Antibody Fv mutants against a Planctomycetota acyl carrier protein

The target is an acyl carrier protein from Planctomycetota, or possibly one domain of it: MDNPSQLANLEAAESKIIEYLKKIVGGAPRPDDSLAVLGVDSVAMAELTFELEKQFSIQIDDDILDVDTIRELTHYVLSRQKQ

The starting Fv, with its heavy chain (HC) and light chain (LC) each numbered sequentially: VH: EVQLQESGPSLVKPSQTLSLTCSVTGDMSSSPSMSWIRKFPGNKLEYMGYITYTNTTNYHPSLKSRISITRDTSKNQHYLQLSSVTTEDTATYYCANRPQKYWGEGTLVTVSA VL: DIVLTQSPATLSVTPGDSVSLSCRASQSDFTVLHWYQQKSHESPRLLIKYIDTQASGIPSRFSGSGSGTDFTLSINSVETEDFGMYFCQQKNDDPKTFGGGTKLEIK

The structures here are computed, and every binding outcome is inferred from them without any measurement.

The first mutant carries HC Pro32Arg, in CDR-H1, and predicted affinity increases. Neither side chain makes a lasting contact with the target. Nearby, however, HC Tyr50 gains a hydrogen bond to target Asp62, and HC Tyr53 settles against target Leu65. Removing the proline may let the loops adjust, or the added positive charge may suit this acidic part of the target. The mutant becomes the template for further changes.

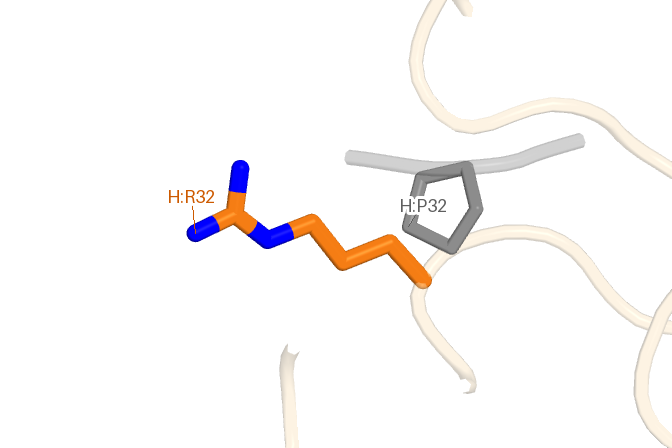
HC Pro32Arg, with the old side chain in gray and the new in orange; target residues, blue in the close-ups, are too distant to appear here. Only one of the repeated predictions is pictured each time, with dashes for its possible hydrogen bonds; a bond that most other predictions lack is treated as absent in the text.

With LC Asn92Asp, in CDR-L3, predicted affinity decreases sharply. The asparagine rests against target Ser79 and makes a backbone hydrogen bond to target Arg80, whereas the aspartate only grazes them. LC Thr31 also loses touch with target His75. Since the two side chains are nearly the same shape, the new negative charge is the likely problem. The template keeps Asn92.

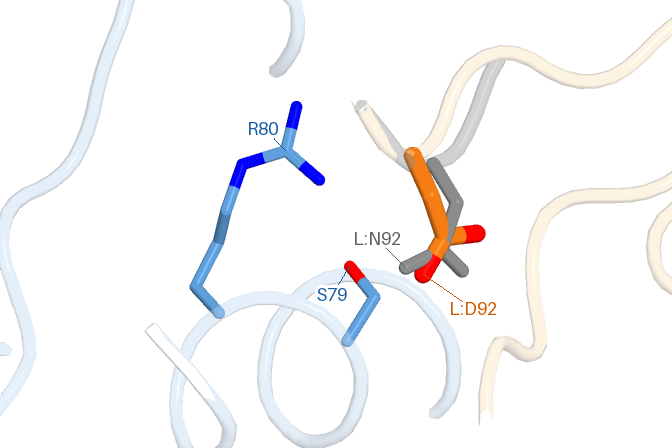
LC Asn92Asp beside target Ser79 and Arg80.

HC Tyr53Arg, in CDR-H2, brings a large decrease in predicted affinity. The tyrosine ring lies against target Leu65, which the arginine scarcely reaches. HC Thr52 loses Leu65 as well, and HC Tyr50 comes away from target Asp62. A long, charged side chain beside the leucine appears to unsettle the whole loop, and the mutation is dropped.

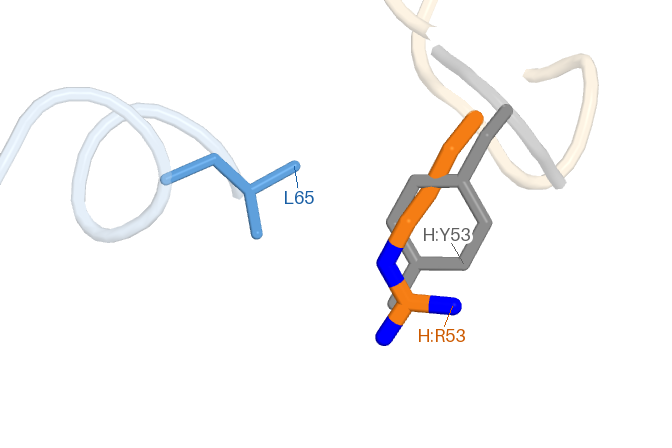
HC Tyr53Arg beside target Leu65.

Predicted affinity decreases steeply with LC Asp52Glu, in CDR-L2. The aspartate has no stable target contact, and the longer glutamate just brushes target His75. On the other chain, HC Tyr50 loses its hydrogen bond to target Asp62. The local contacts do not explain so large an effect. The template is unchanged.

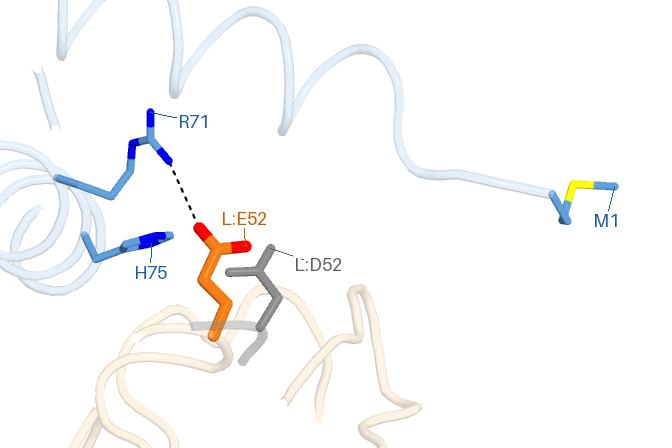
LC Asp52Glu with target Met1, Arg71 and His75.

The next mutant combines HC Tyr50Ile, LC Val32Ser and LC Asp93Glu, and predicted affinity decreases greatly. Isoleucine keeps neither the tyrosine's hydrogen bond to target Asp62 nor its packing there. The LC positions are marginal to begin with: Val32 skims target His75 and Ser79, the serine skims only Ser79, and Glu93 gives up a faint contact with target Lys82. The bond from LC Asn92 to target Arg80 also goes. Losing the tyrosine is a plausible cause, but the three effects cannot be separated, and none of the mutations is kept.

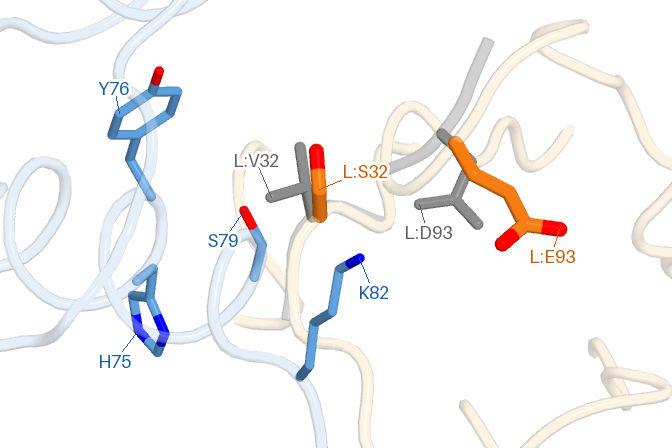
LC Val32Ser and LC Asp93Glu with target His75, Tyr76, Ser79 and Lys82.

For HC Arg98Leu, in CDR-H3, predicted affinity decreases by a wide margin. The arginine forms salt bridges with target Asp63 and Asp66. Leucine finds a hydrophobic partner in target Leu65 but leaves those aspartates without its charge, and the bond from HC Tyr50 to target Asp62 disappears. Nonpolar contact seems a poor trade for a positive charge here, so Arg98 stays.

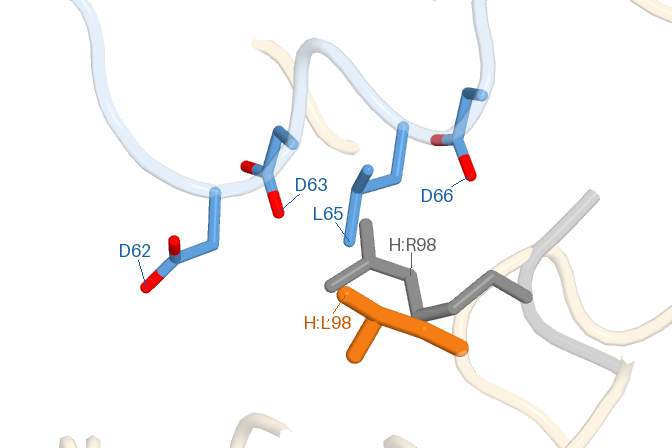
HC Arg98Leu among target Asp62, Asp63, Leu65 and Asp66.

HC Tyr50Leu changes this CDR-H2 position on its own, and predicted affinity decreases. Leucine has no hydroxyl to offer target Asp62 and makes only glancing contact with it and Asp63. HC Arg98 also loses its salt bridge to target Asp63. New contacts, from HC Arg32 to target Leu65 and from LC Lys49 to target Glu72, apparently do not compensate. The template retains the tyrosine.

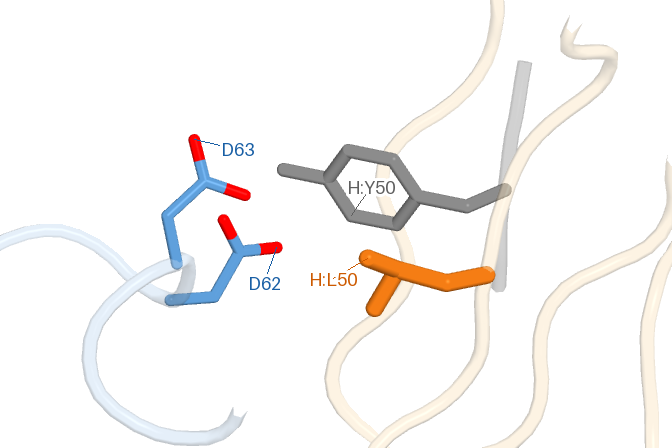
HC Tyr50Leu beside target Asp62 and Asp63.

When HC Arg98Trp, LC Asp29Ser and LC Asp52Pro are made together, predicted affinity decreases heavily. The mutant has no reliably modelled binding position, so its contacts cannot be read. Tryptophan cannot reproduce the arginine's salt bridges to target Asp63 and Asp66, while the two LC aspartates had little or no target contact to lose. Proline could still distort CDR-L2, so the cause remains open. All three are discarded.

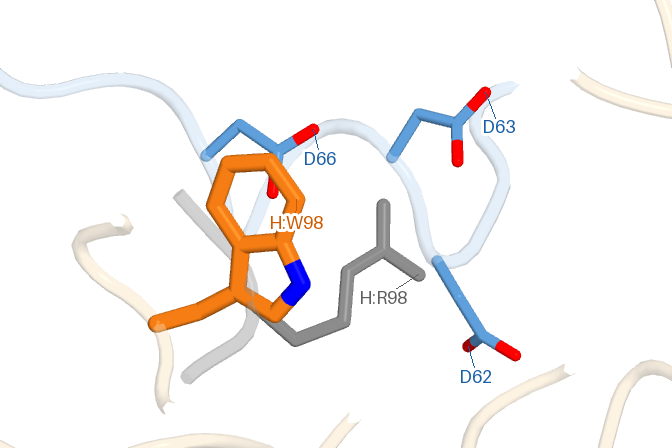
HC Arg98Trp, overlaid on the template's pose, with target Asp62, Asp63 and Asp66.

LC Thr53Val, in CDR-L2, increases predicted affinity. The threonine has no regular partner on the target, but the valine sits against target Glu72. LC Lys49 also closes on Glu72 and HC Arg98 on target Leu65, although LC Thr31 slips off target His75. Valine replaces a hydroxyl with a methyl at almost the same size, which probably suits the nonpolar stem of the glutamate. This mutant is the new template.

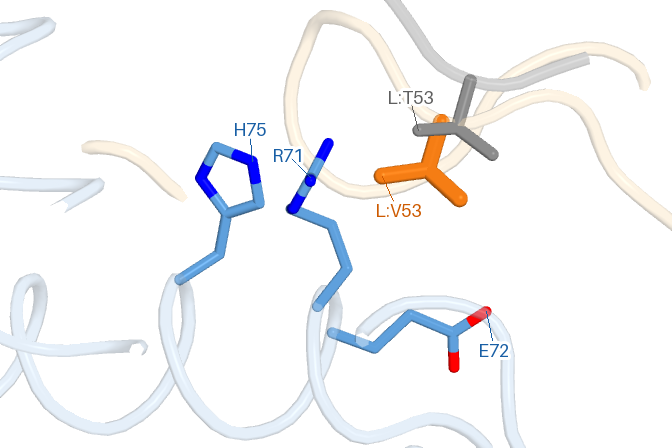
LC Thr53Val with target Arg71, Glu72 and His75.

With HC Arg98Lys, HC Gln100Ala and LC Asp52Glu together, predicted affinity increases. Lysine preserves the salt bridges to target Asp63 and Asp66 and the contact with Leu65. It also lies against target Asp62 and hydrogen-bonds to its backbone. HC position 100 stays off the target before and after. LC Asp52 hydrogen-bonds to target His75 in this template, and the glutamate keeps that bond, packs against the histidine and reaches a salt bridge with target Arg71.

The same LC mutation sharply decreased predicted affinity when made alone in an earlier template, so its value may depend on Val53 beside it or on the accompanying HC changes. No single mutation can take the credit, and all three pass into the template.

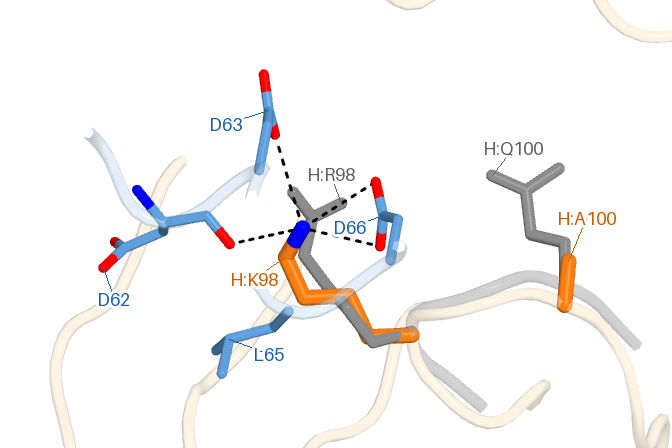
HC Arg98Lys and HC Gln100Ala with target Asp62, Asp63, Leu65 and Asp66.

A mutant with HC Tyr50Phe, HC Pro99Gly and LC Val53Asn shows a large decrease in predicted affinity. Phenylalanine lacks the hydroxyl that bonds to target Asp62 and loses that residue altogether. Glycine only skims target Asp66, where the proline was seated. The asparagine still touches target Glu72 but gives up the valine's contact with Arg71. The Fv shifts on the target, with HC Thr52 and Tyr53 leaving target Leu65. A missing hydroxyl and a looser CDR-H3 could both contribute. The template stays as it is.

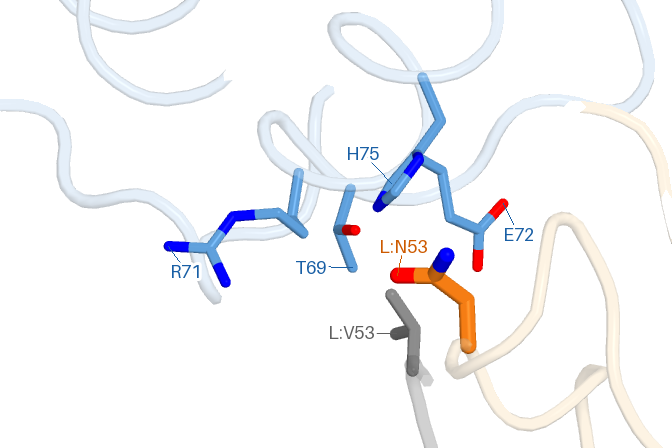
LC Val53Asn with target Thr69, Arg71, Glu72 and His75.

Predicted affinity decreases strongly for LC Lys91Ser, in CDR-L3. The lysine forms a salt bridge with target Asp66, while the short, neutral serine makes a backbone hydrogen bond to target Arg80 instead. HC Lys98 also loses its packing against target Asp62 and Leu65. The acidic patch seems to need positive charge from both chains, and Lys91 is retained.

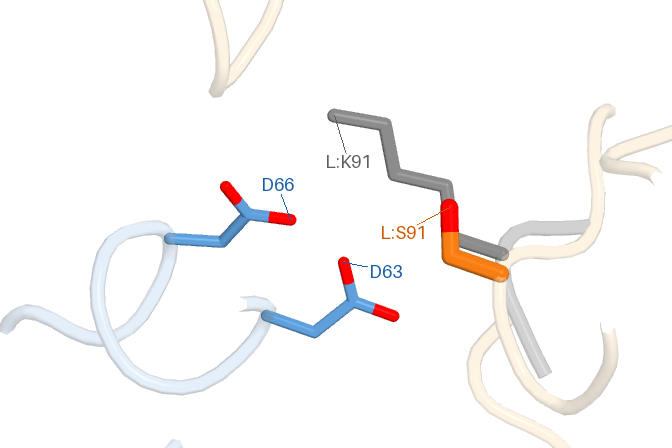
LC Lys91Ser with target Asp63 and Asp66.

LC Lys49Val, a framework mutation just before CDR-L2, decreases predicted affinity substantially. Valine still touches target Glu72 but cannot form the lysine's salt bridge with it. LC Glu52 loses its bonds to target Arg71 and His75, and LC Thr31 its hydrogen bond to the His75 backbone. The lysine probably helps hold this part of the LC against the target helix, and it remains in the template.

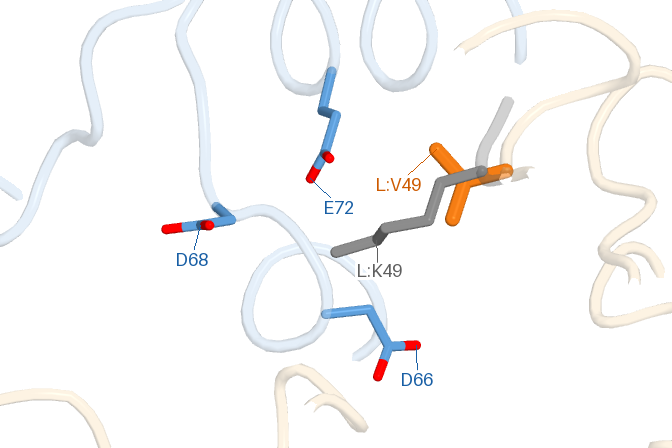
LC Lys49Val with target Asp66, Asp68 and Glu72.

LC Asn92Arg leaves predicted affinity about the same. The backbone hydrogen bond to target Arg80 is lost, and the arginine only brushes target Ser79, Arg80, Lys82 and Gln83. Both aspartate and arginine lose that bond, so it is unlikely to be essential. The contrast between them points instead to a cost for negative charge, perhaps because the target is acidic overall. The template keeps the asparagine.

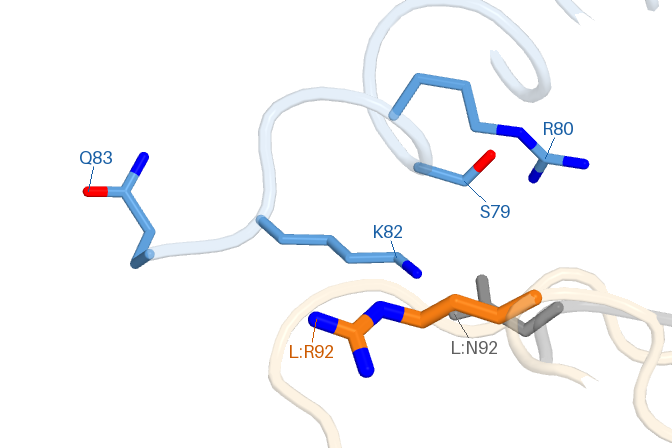
LC Asn92Arg with target Ser79, Arg80, Lys82 and Gln83.

Combining HC Tyr50Ile, LC Tyr50Ser and LC Val53Tyr gives a steep decrease in predicted affinity. The isoleucine hardly touches target Asp62. LC Tyr50 spans target Glu72, His75 and Tyr76, of which the small serine keeps only His75. The new LC Tyr53 contacts target Arg71 and hydrogen-bonds to His75, but the valine's contact with Glu72 is gone, as is the salt bridge from LC Glu52 to Arg71. With both chains disturbed, no one mutation can be blamed, and none is carried forward.

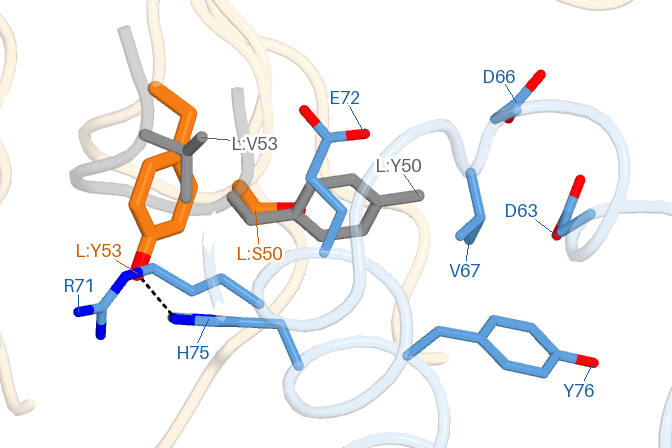
LC Tyr50Ser and LC Val53Tyr with target residues including Arg71, Glu72, His75 and Tyr76.

With HC Tyr53Gln, predicted affinity is essentially unchanged, even though glutamine gives up the contact with target Leu65. That contact therefore looks dispensable, and the earlier result with arginine more likely reflects its disturbance of HC Tyr50 and Thr52. The template keeps Tyr53.

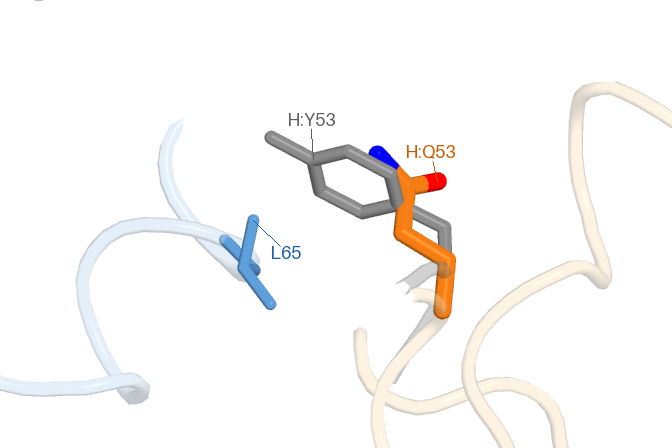
HC Tyr53Gln beside target Leu65.

For HC Lys98Arg, LC Lys49Tyr and LC Glu52Trp together, predicted affinity decreases greatly. No dependable complex is modelled, so there are no new contacts to compare. The LC mutations remove the charges that pair with target Glu72 and Arg71 and put bulky rings in their place. They are likelier causes than the arginine, which served in earlier templates, although this mutant cannot establish that. It is set aside.

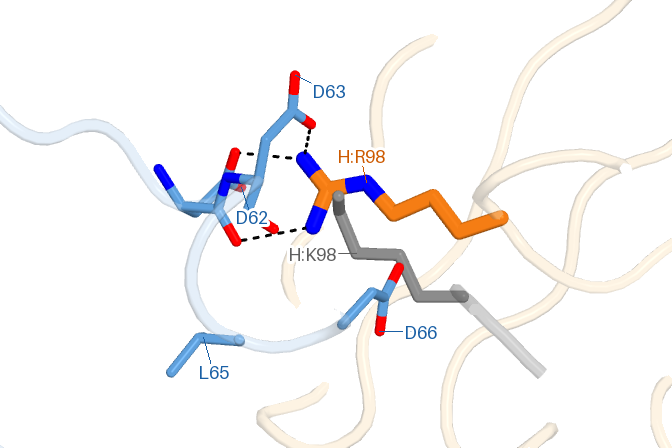
HC Lys98Arg with target Asp62, Asp63, Leu65 and Asp66.

HC Tyr53Trp makes no appreciable difference to predicted affinity. Tryptophan lies against target Leu65 as tyrosine does, and the larger ring brings no new partner. The template is again unchanged.

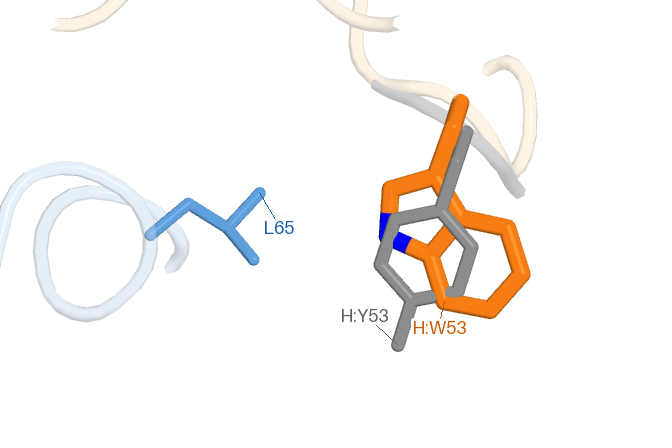
HC Tyr53Trp beside target Leu65.

The best design is thus the template carrying HC Pro32Arg, Arg98Lys and Gln100Ala with LC Asp52Glu and Thr53Val. Its predicted affinity is far higher than that of the starting Fv, and its interface is modelled with confidence.

Its sequence is: VH: EVQLQESGPSLVKPSQTLSLTCSVTGDMSSSRSMSWIRKFPGNKLEYMGYITYTNTTNYHPSLKSRISITRDTSKNQHYLQLSSVTTEDTATYYCANKPAKYWGEGTLVTVSA VL: DIVLTQSPATLSVTPGDSVSLSCRASQSDFTVLHWYQQKSHESPRLLIKYIEVQASGIPSRFSGSGSGTDFTLSINSVETEDFGMYFCQQKNDDPKTFGGGTKLEIK

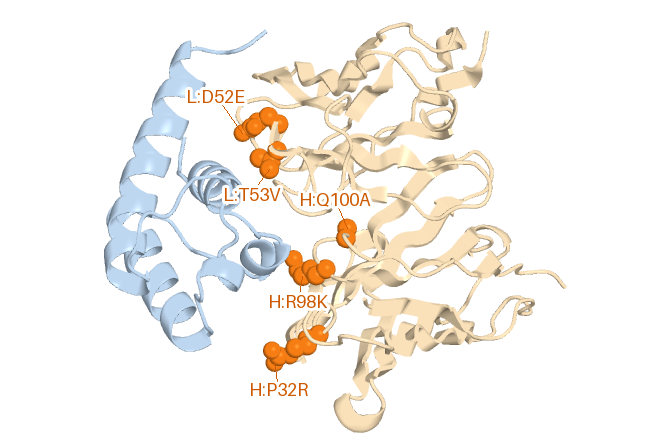
The final complex, with the target in pale blue, the Fv in pale orange and the side chains that differ from the start as orange spheres.

The predictions favor a binder that meets target Asp62, Asp63 and Asp66 with positive charges and hydrogen-bond donors. That means a basic residue at HC 98, lysine in the best design, along with LC Lys91 for Asp66, LC Lys96 for Asp63 and HC Tyr50 for Asp62. Along the target helix bearing Arg71, Glu72, His75 and Tyr76, they favor a lysine at LC 49 to pair with Glu72 and a small nonpolar valine at LC 53. The best design also has a broad tyrosine ring at LC 50 and a glutamate at LC 52 reaching Arg71 and His75, though that glutamate appears to suit only some backgrounds.

There is more freedom at the edges, where HC 53 accepts tyrosine, tryptophan or glutamine and LC 92 accepts asparagine or arginine. The predictions argue against arginine at HC 53, aspartate at LC 92 and nonpolar replacements for HC Tyr50. Most consistently, they disfavor removing the positive charge at HC 98, LC 49 or LC 91.